The target is a RanBP2-type domain-containing protein from Fusarium: MPQKTTEPRDDHILWECKRLKDATSTTCCGKFNGMRDEKCGWCKTNRDVGSMAVDRTRKTIGKLVEKNADGLDVWKYDDDAPSTKL

The starting antibody Fv, numbered sequentially along each chain: VH: EVQLVQSGAEVKKPGESLKISCKGSGYTFTEYFIGWVRQMPGKGLEWMGDIYAGNTGITYSEKFKVQVTISADKSISTAYLQWSSLKASDTAMYYCARGRIISEDVPFIILDYWGQGTLVTVSS VL: DIVMTQTPLSLSVTPGQPASISCRSSQSVVHSDGDTGLHWYLQKPGQSPQLLIYKASNRYSGVPDRFSGSGSGTDFTLKISRVEAEDVGVYYCSQGIFFIVTFGQGTKVEIK

This is the structural model for those sequences.
């Protein structure tokens, strides 16, 4: 059962930026972005570890857990069944 | 034939709790969002948040995030907006509206059908 | 949040004359795929709001063709080519590009 992948699931169409507002904040950006966007449209930072994977119904389905040696995003999806449609 | 029917007007005192409802019919309730919009007397529209009825996933406006609770009961095609402790400043008209996604890549929610509104009056 | 600013806030129009309402967003509501998250609603006196225009320029079902929307980026316009008595009410622009919906302040349109 694969736990991590560099291949986004078909229902993974958005990512949620989890960049903290500042160094001492517990509040994050929280904005959603399309998977074509490698930078957050709000805070202008690159997609990074901690970003959430989100389907078109706004359900969190996984998390960006690391970037591999080639710089590719590595996603870990929740054990729940994937969303069926886009 | 799509209809959103809201519960009736409410007159309450500060500190009381309240739960108002929005029943959807004429469509598959679990395939759409239900959003809540406040309109204070003489003022404009304010989006409070919404819920995807199919998975009960909720988003709140930051302004309303700690003030209200949004929920749904899909077995009766009904969404709810509730307060644990009303304030006089909660006096307003509250609309529910059906949210529909209209983009392939980035979901944009439009509010295509609206309920008749529920007037909530909170006074001492 | 993205702030939506409408101008004017109030508009008196002679029947049969055109009307134009401006909406400006504090940041782009056009997504990188070209889709525009800018919509217009009308609230007639004593009624619930109704969807008028979606994605900047698309008329919703049943909306007369005298209504048109245009614009991109941060600047958008709703035009009514010939205002009729049934067009009175408050017009709101709205965006929801990142699942967070915000409305403009509204523009009240009256017949003079």
């Amino acid at each position: 059962m694969p736990q991590k992948t560099t291949e986004p699931r078909d229902d993974h169409i958005l990512w949620e930026c989890k960049r903290l507002k500042d160094a001492t904040s517990t509040t994050c950006c929280g904005k959603f972005n399309g998977m074509r966007d490698e930078k957050c449209g709000w805070c202008k930072t690159n997609r990074d570890v901690g970003s959430m994977a989100v389907d078109r119904t706004r359900k969190t389905i996984g998390k960006l857990v690391e970037k591999n040696a080639d710089g590719l995003d590595v996603w870990k999806y929740d054990d729940d069944a994937p969303s069926t449609k886009l | 034939e799509v209809q959103l029917v809201q519960s009736g007007a409410e007159v309450k005192k500060p500190g009381e709790s309240l739960k108002i409802s929005c029943k959807g019919s004429g469509y598959t309730f679990t395939e759409y969002f239900i959003g809540w919009v406040r309109q204070m007397p003489g003022k404009g529209l304010e989006w409070m948040g919404d819920i995807y009825a199919g998975n009960t996933g909720i988003t709140y406006s930051e302004k309303f995030k700690v003030q209200v609770t949004i929920s749904a009961d899909k077995s009766i095609s009904t969404a709810y907006l509730q307060w644990s402790s009303l304030k006089a400043s909660d006096t307003a008209m509250y609309y529910c509206a059906r949210g529909r996604i209209i983009s392939e890549d980035v979901p944009f929610i439009i509010l295509d059908y609206w309920g008749q509104g529920t007037l909530v009056t909170v006074s001492s | 949040d993205i702030v939506m600013t409408q101008t004017p806030l109030s508009l008196s129009v002679t029947p049969g004359q055109p009307a134009s309402i401006s909406c400006r967003s504090s940041q782009s509501v056009v997504h990188s795929d070209g889709d525009t998250g800018l919509h217009w609603y009308l609230q007639k006196p004593g009624q619930s709001p109704q969807l008028l225009i979606y994605k900047a320029s698309n008329r919703y079902s049943g909306v007369p063709d005298r209504f048109s929307g245009s614009g991109s980026g941060t600047d958008f316009t709703l035009k009514i080519s010939r205002v009729e008595a049934e067009d009175v009410g408050v017009y709101y622009c709205s965006q929801g590009i990142f699942f967070i919906v915000t409305f403009g302040q509204g523009t009240k349109v009256e017949i003079k």

All structures and binding outcomes here are computed predictions, with nothing measured in an assay.

## Candidate 1

Heavy-chain Tyr52, resting against target Thr57, goes to Phe, and heavy-chain Pro107, against target Leu14, goes to Arg. This variant is predicted to be a weaker binder than the starting design. No reliable pose emerges, but a long, charged arginine probably suits hydrophobic Leu14 less than a compact proline does.

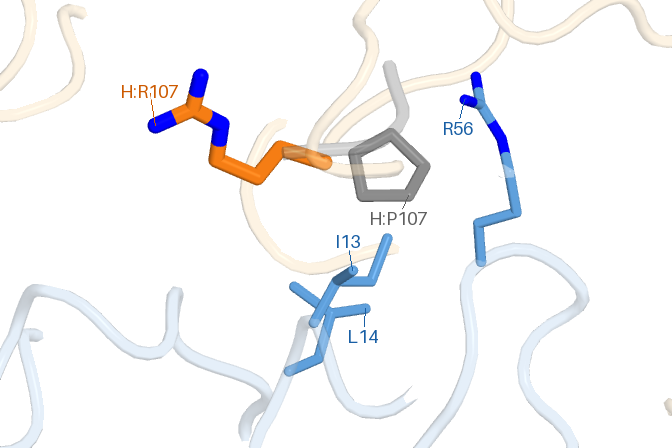
Heavy-chain Pro107 to Arg, overlaid on the starting pose, with the old side chain gray, the new one orange, and target Ile13, Leu14 and Arg56 blue. Only one of the repeated predictions is pictured each time, with dashes for its possible hydrogen bonds; the text follows the consensus of the predictions, so the two can differ.

## Candidate 2

The changes are light-chain Ser32 to Phe and Phe98 to Trp. The serine hydrogen-bonds to target Asp37, while Phe98 meets target Phe32. Predicted binding diminishes, and the placement is uncertain. Losing the serine hydroxyl or crowding in a larger ring could each be responsible.

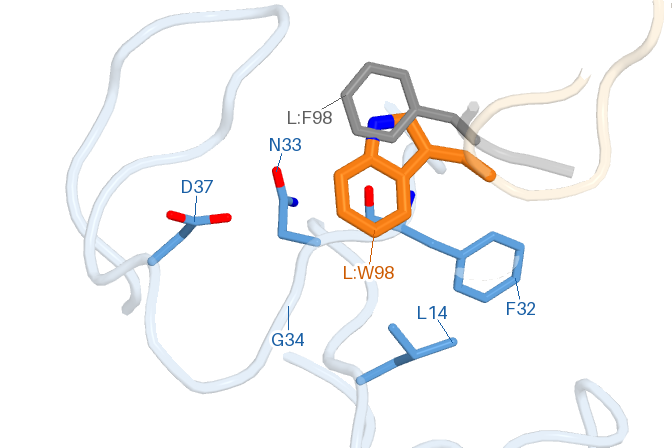
Light-chain Phe98 to Trp, overlaid on the starting pose near target Leu14 and Phe32.

## Candidate 3

Heavy-chain Asp105, salt-bridged to target Arg36, and light-chain His31, hydrogen-bonded to target Asp37, both become Asn. Engagement is expected to be preserved. Asn105 only grazes target Ile13 and Asn31 has no lasting partner, suggesting that neither polar link is essential. The starting design remains the current lead.

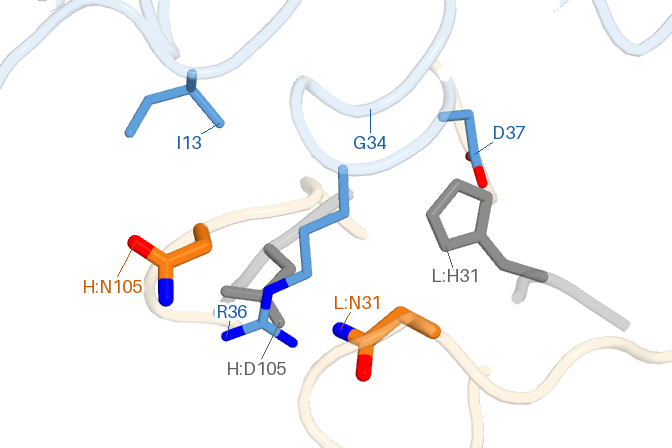
Heavy-chain Asp105 to Asn and light-chain His31 to Asn, near target Ile13, Arg36 and Asp37.

## Candidate 4

Heavy-chain Thr59, which hydrogen-bonds to and leans on target Arg58, becomes Phe. Heavy-chain Asp105, the partner of target Arg36, becomes Arg. By prediction, this likely enhances binding, and both changes carry forward.

Phe59 lies against target Phe32 and Arg58, while Arg105 puts positive charge near positive Arg36. Elsewhere, heavy-chain Glu62 gains a salt bridge to target Lys21, light-chain Ile100 reaches target Trp42, and light-chain Ser32 loses its hydrogen bond. Aromatic rings pack well against both rings and arginines, which may outweigh the repulsion, though neither change is tested alone.

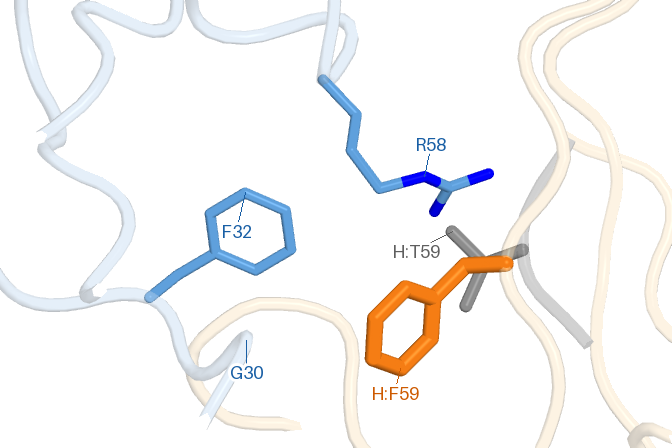
Heavy-chain Thr59 to Phe, near target Phe32 and Arg58.

## Candidate 5

Heavy-chain Tyr52 to Leu and Pro107 to Gln replace residues touching target Thr57 and Leu14, respectively. The variant is modelled as a much weaker binder than the current lead, with no dependable pose. The flat ring at 52, the proline's restraint on its loop, or both may matter.

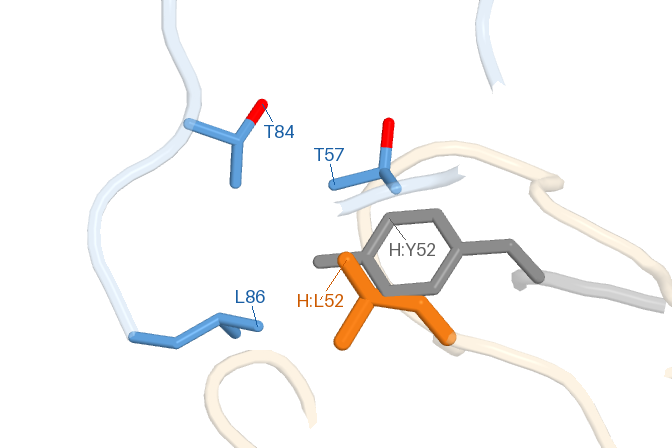
Heavy-chain Tyr52 to Leu, near target Thr57, Thr84 and Leu86.

## Candidate 6

Heavy-chain Phe33, which covers target Thr57 and Arg58, becomes Met. Light-chain Ser32, now just brushing target Arg36, becomes Ile. Computed binding falls sharply. The new contacts are unresolved, but flexible methionine may be a poor substitute for a rigid aromatic face.

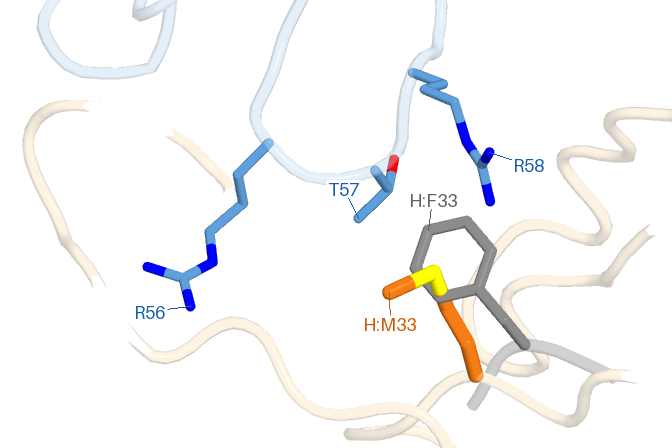
Heavy-chain Phe33 to Met, near target Arg56, Thr57 and Arg58.

## Candidate 7

Light-chain Gln27, skimming target Gly41 and Trp42, becomes Phe. Light-chain Phe98, nestled against target Leu14, Phe32, Asn33 and Gly34, becomes Tyr. If the binder takes on both, its engagement is expected to suffer.

Tyr98 keeps the same neighbours, and Phe27 only grazes target Gly41 and Lys44. However, the heavy chain loses its salt bridge to target Lys21 and backbone hydrogen bonds to target Arg56 and Arg58. Small light-chain adjustments may be felt across the interface.

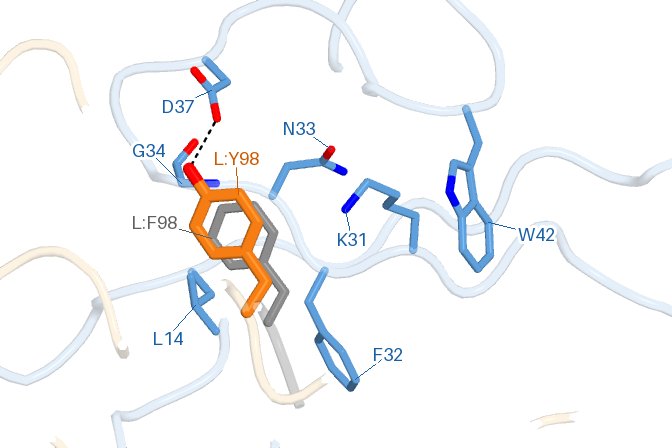
Light-chain Phe98 to Tyr, near target Leu14, Phe32, Asn33 and Gly34.

## Candidate 8

Heavy-chain Asn55, hydrogen-bonded to target Thr57, goes to Lys, and heavy-chain Pro107, on target Leu14, goes to Val. The prediction is that this likely diminishes binding, and it offers no trustworthy pose. Lysine may overshoot Thr57 or be repelled by target Lys59, while valine, although hydrophobic, lacks proline's backbone constraint.

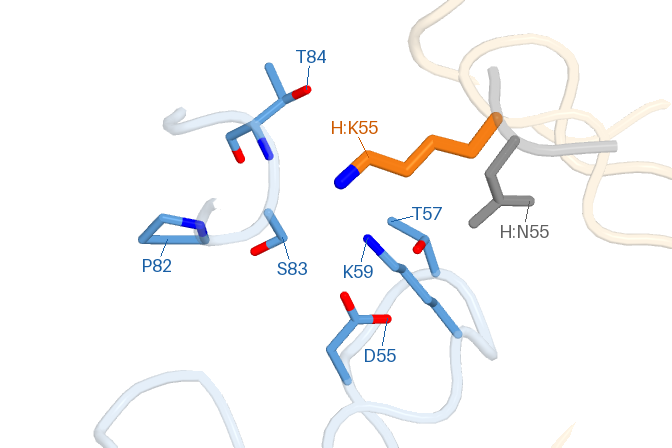
Heavy-chain Asn55 to Lys, near target Asp55, Thr57 and Lys59.

## Candidate 9

Heavy-chain Phe108, which has no regular target partner, becomes Ile. Light-chain Phe98, on the patch around target Leu14 and Phe32, becomes Gly. This variant is a weaker predicted binder than the current lead and cannot be placed reliably. Removing the side chain at 98 probably leaves a gap, though Ile108 could also disturb its own loop.

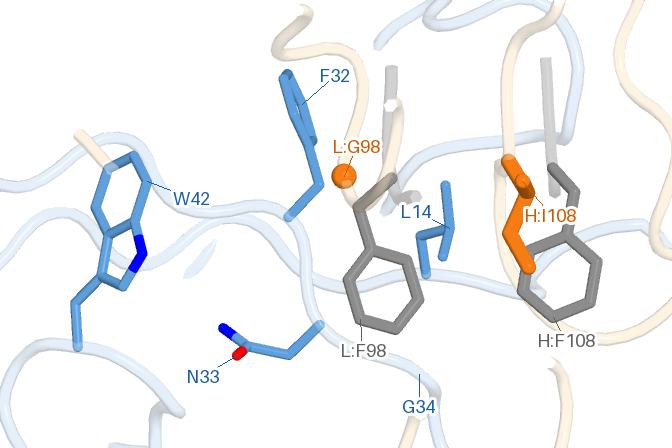
Light-chain Phe98 to Gly and heavy-chain Phe108 to Ile, with target Leu14, Phe32 and Trp42.

## Candidate 10

The changes are heavy-chain Phe59 to Leu and Ile101 to Gln. Phe59 spans target Phe32 and Arg58, while Ile101 hardly reaches target Arg56. Modelled binding is greatly diminished, leaving the pose unclear. Leucine may be unable to cover both partners as the ring does, and the polar glutamine may contribute too.

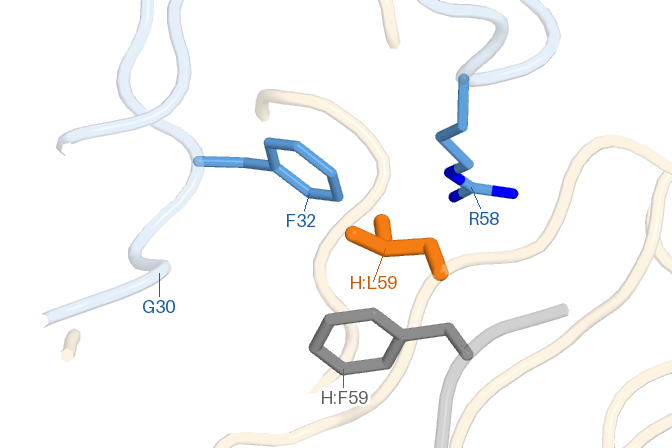
Heavy-chain Phe59 to Leu, near target Phe32 and Arg58.

## Candidate 11

Heavy-chain Glu104, whose backbone hydrogen-bonds to target Arg56, becomes Tyr. Light-chain Phe98, on the target's Leu14 and Phe32 patch, becomes His. With these changes, engagement is predicted to be impaired.

The backbone bond survives, and heavy-chain Arg105 no longer sits near target Arg36, but His98 loses touch with target Phe32. A smaller, more polar ring probably fits this patch less well, and removing an acid beside Arg56 could also hurt.

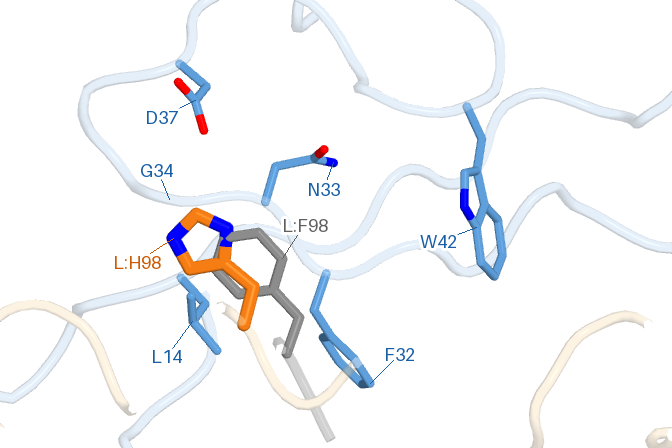
Light-chain Phe98 to His, near target Leu14, Phe32, Asn33 and Gly34.

## Candidate 12

Heavy-chain Asn55, hydrogen-bonded to target Thr57, goes to His, and heavy-chain Ile101, at the edge of target Arg56, goes to Leu. From the modelling, this likely enhances binding by a wide margin, so both changes join the current lead.

His55 hydrogen-bonds to both the side chain and backbone of target Thr57, and presses against it and target Lys59. Leu101 settles onto target Arg56, which now forms a salt bridge with heavy-chain Glu104. Heavy-chain Pro107 also reaches target Phe32 and Asn33. The heavy chain gives up its salt bridge to target Lys21 and the backbone bonds from its Gly57 and Ser103.

Histidine offers hydrogen bonding and a flat face together, while leucine's branching may better fit the arginine's hydrocarbon stem. Either or both could explain the gain.

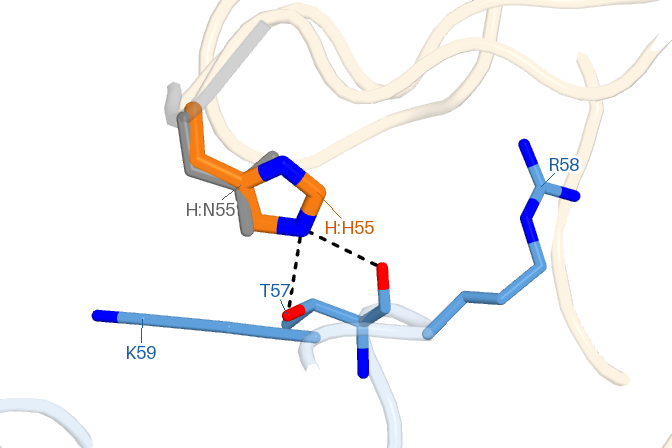
Heavy-chain Asn55 to His, near target Thr57, Arg58 and Lys59.

## Candidate 13

Heavy-chain Asp50 to Glu and Ile58 to Tyr both concern target Arg58, which Asp50 salt-bridges and Ile58 lightly touches. The variant is computed to be a far weaker binder than the current lead, without a convincing pose. Glutamate keeps the charge, so its extra length or the tyrosine's bulk is the likelier problem.

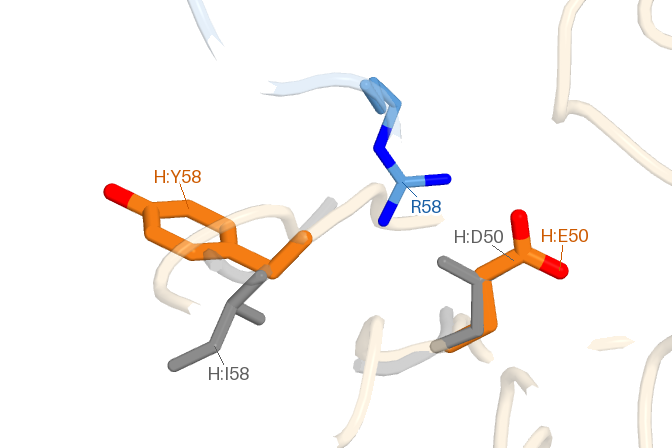
Heavy-chain Asp50 to Glu and Ile58 to Tyr, overlaid on the earlier pose near target Arg58.

## Candidate 14

Heavy-chain Leu111 becomes Met and light-chain Val30 becomes Leu. Neither original residue contacts the target consistently. Predicted binding declines. The replacements make no lasting contact either, yet heavy-chain Phe59 parts from target Phe32. The effect may be indirect, since contacts at the changed positions don't explain it.

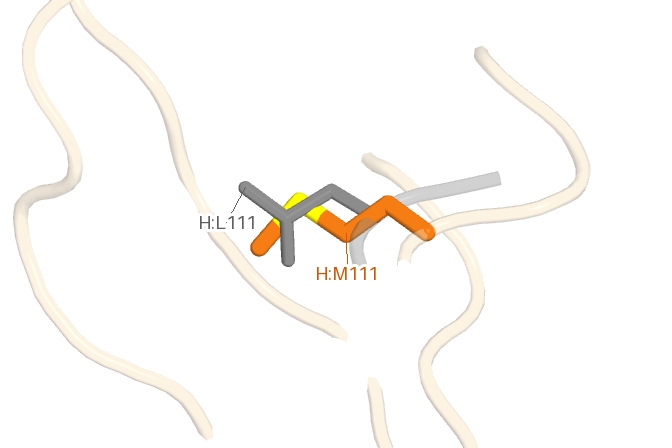
Heavy-chain Leu111 to Met, with no target residue close enough to draw.

## Candidate 15

Heavy-chain Arg105, near target Arg36, returns to Asp. Light-chain Phe98, now against target Lys31, Gly41 and Trp42, also becomes Asp. If the binder takes on this pair, its engagement is expected to be severely impaired.

Asp105 and Asp98 form salt bridges to target Arg36 and Lys31, respectively, and both hydrogen-bond to the target's backbone. But the binder shifts, separating heavy-chain Glu104 from target Arg56 and light-chain Gln27 from target Trp42. The new charge pairs apparently cannot repay these losses and the missing ring.

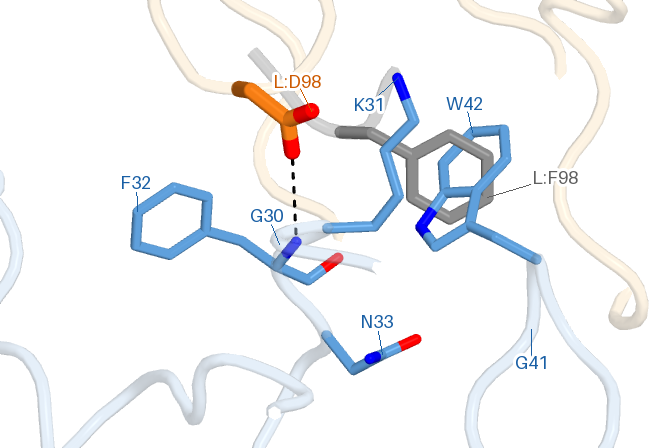
Light-chain Phe98 to Asp, near target Lys31, Phe32 and Trp42.

## What the predictions favor

Candidate 12 is the best design, predicted to bind far better than the start, with moderate confidence in its interface. It carries heavy-chain Asn55 to His, Thr59 to Phe, Ile101 to Leu and Asp105 to Arg.

Its sequence: VH: EVQLVQSGAEVKKPGESLKISCKGSGYTFTEYFIGWVRQMPGKGLEWMGDIYAGHTGIFYSEKFKVQVTISADKSISTAYLQWSSLKASDTAMYYCARGRLISERVPFIILDYWGQGTLVTVSS VL: DIVMTQTPLSLSVTPGQPASISCRSSQSVVHSDGDTGLHWYLQKPGQSPQLLIYKASNRYSGVPDRFSGSGSGTDFTLKISRVEAEDVGVYYCSQGIFFIVTFGQGTKVEIK

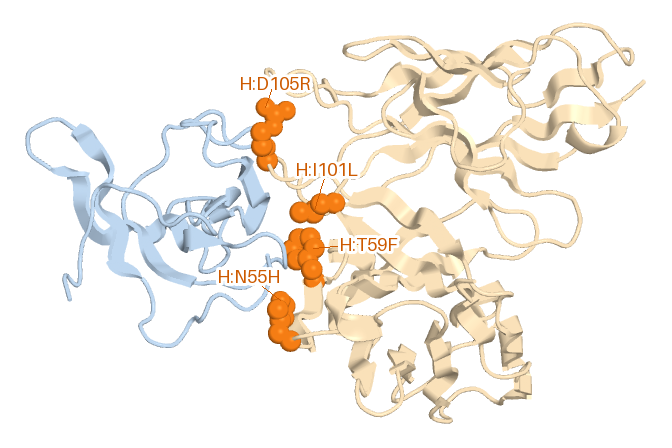
The final complex, with the target pale blue, the binder pale orange and changed side chains as orange spheres.

The predictions favor surrounding target Arg56 through Lys59 with rings and well-placed acids. On the heavy chain, that means aromatics at 33, 52 and 59, a hydrogen-bonding histidine at 55, Asp50 for target Arg58, and Leu101 with Glu104 for target Arg56.

They also favor hydrophobic cover, with heavy-chain Pro107 and light-chain Phe99 on target Leu14 and Phe32, and light-chain Phe98 on target Lys31 and Trp42. Charge matching at heavy-chain 105 appears less important.

Because the changes all come in pairs, single-position preferences are inferences. Still, every candidate replacing heavy-chain Pro107 or light-chain Phe98 has weaker predicted binding. The predictions also discourage lengthening heavy-chain Asp50 while adding bulk nearby, and trading interface rings for aliphatic or charged side chains, even when a salt bridge is on offer.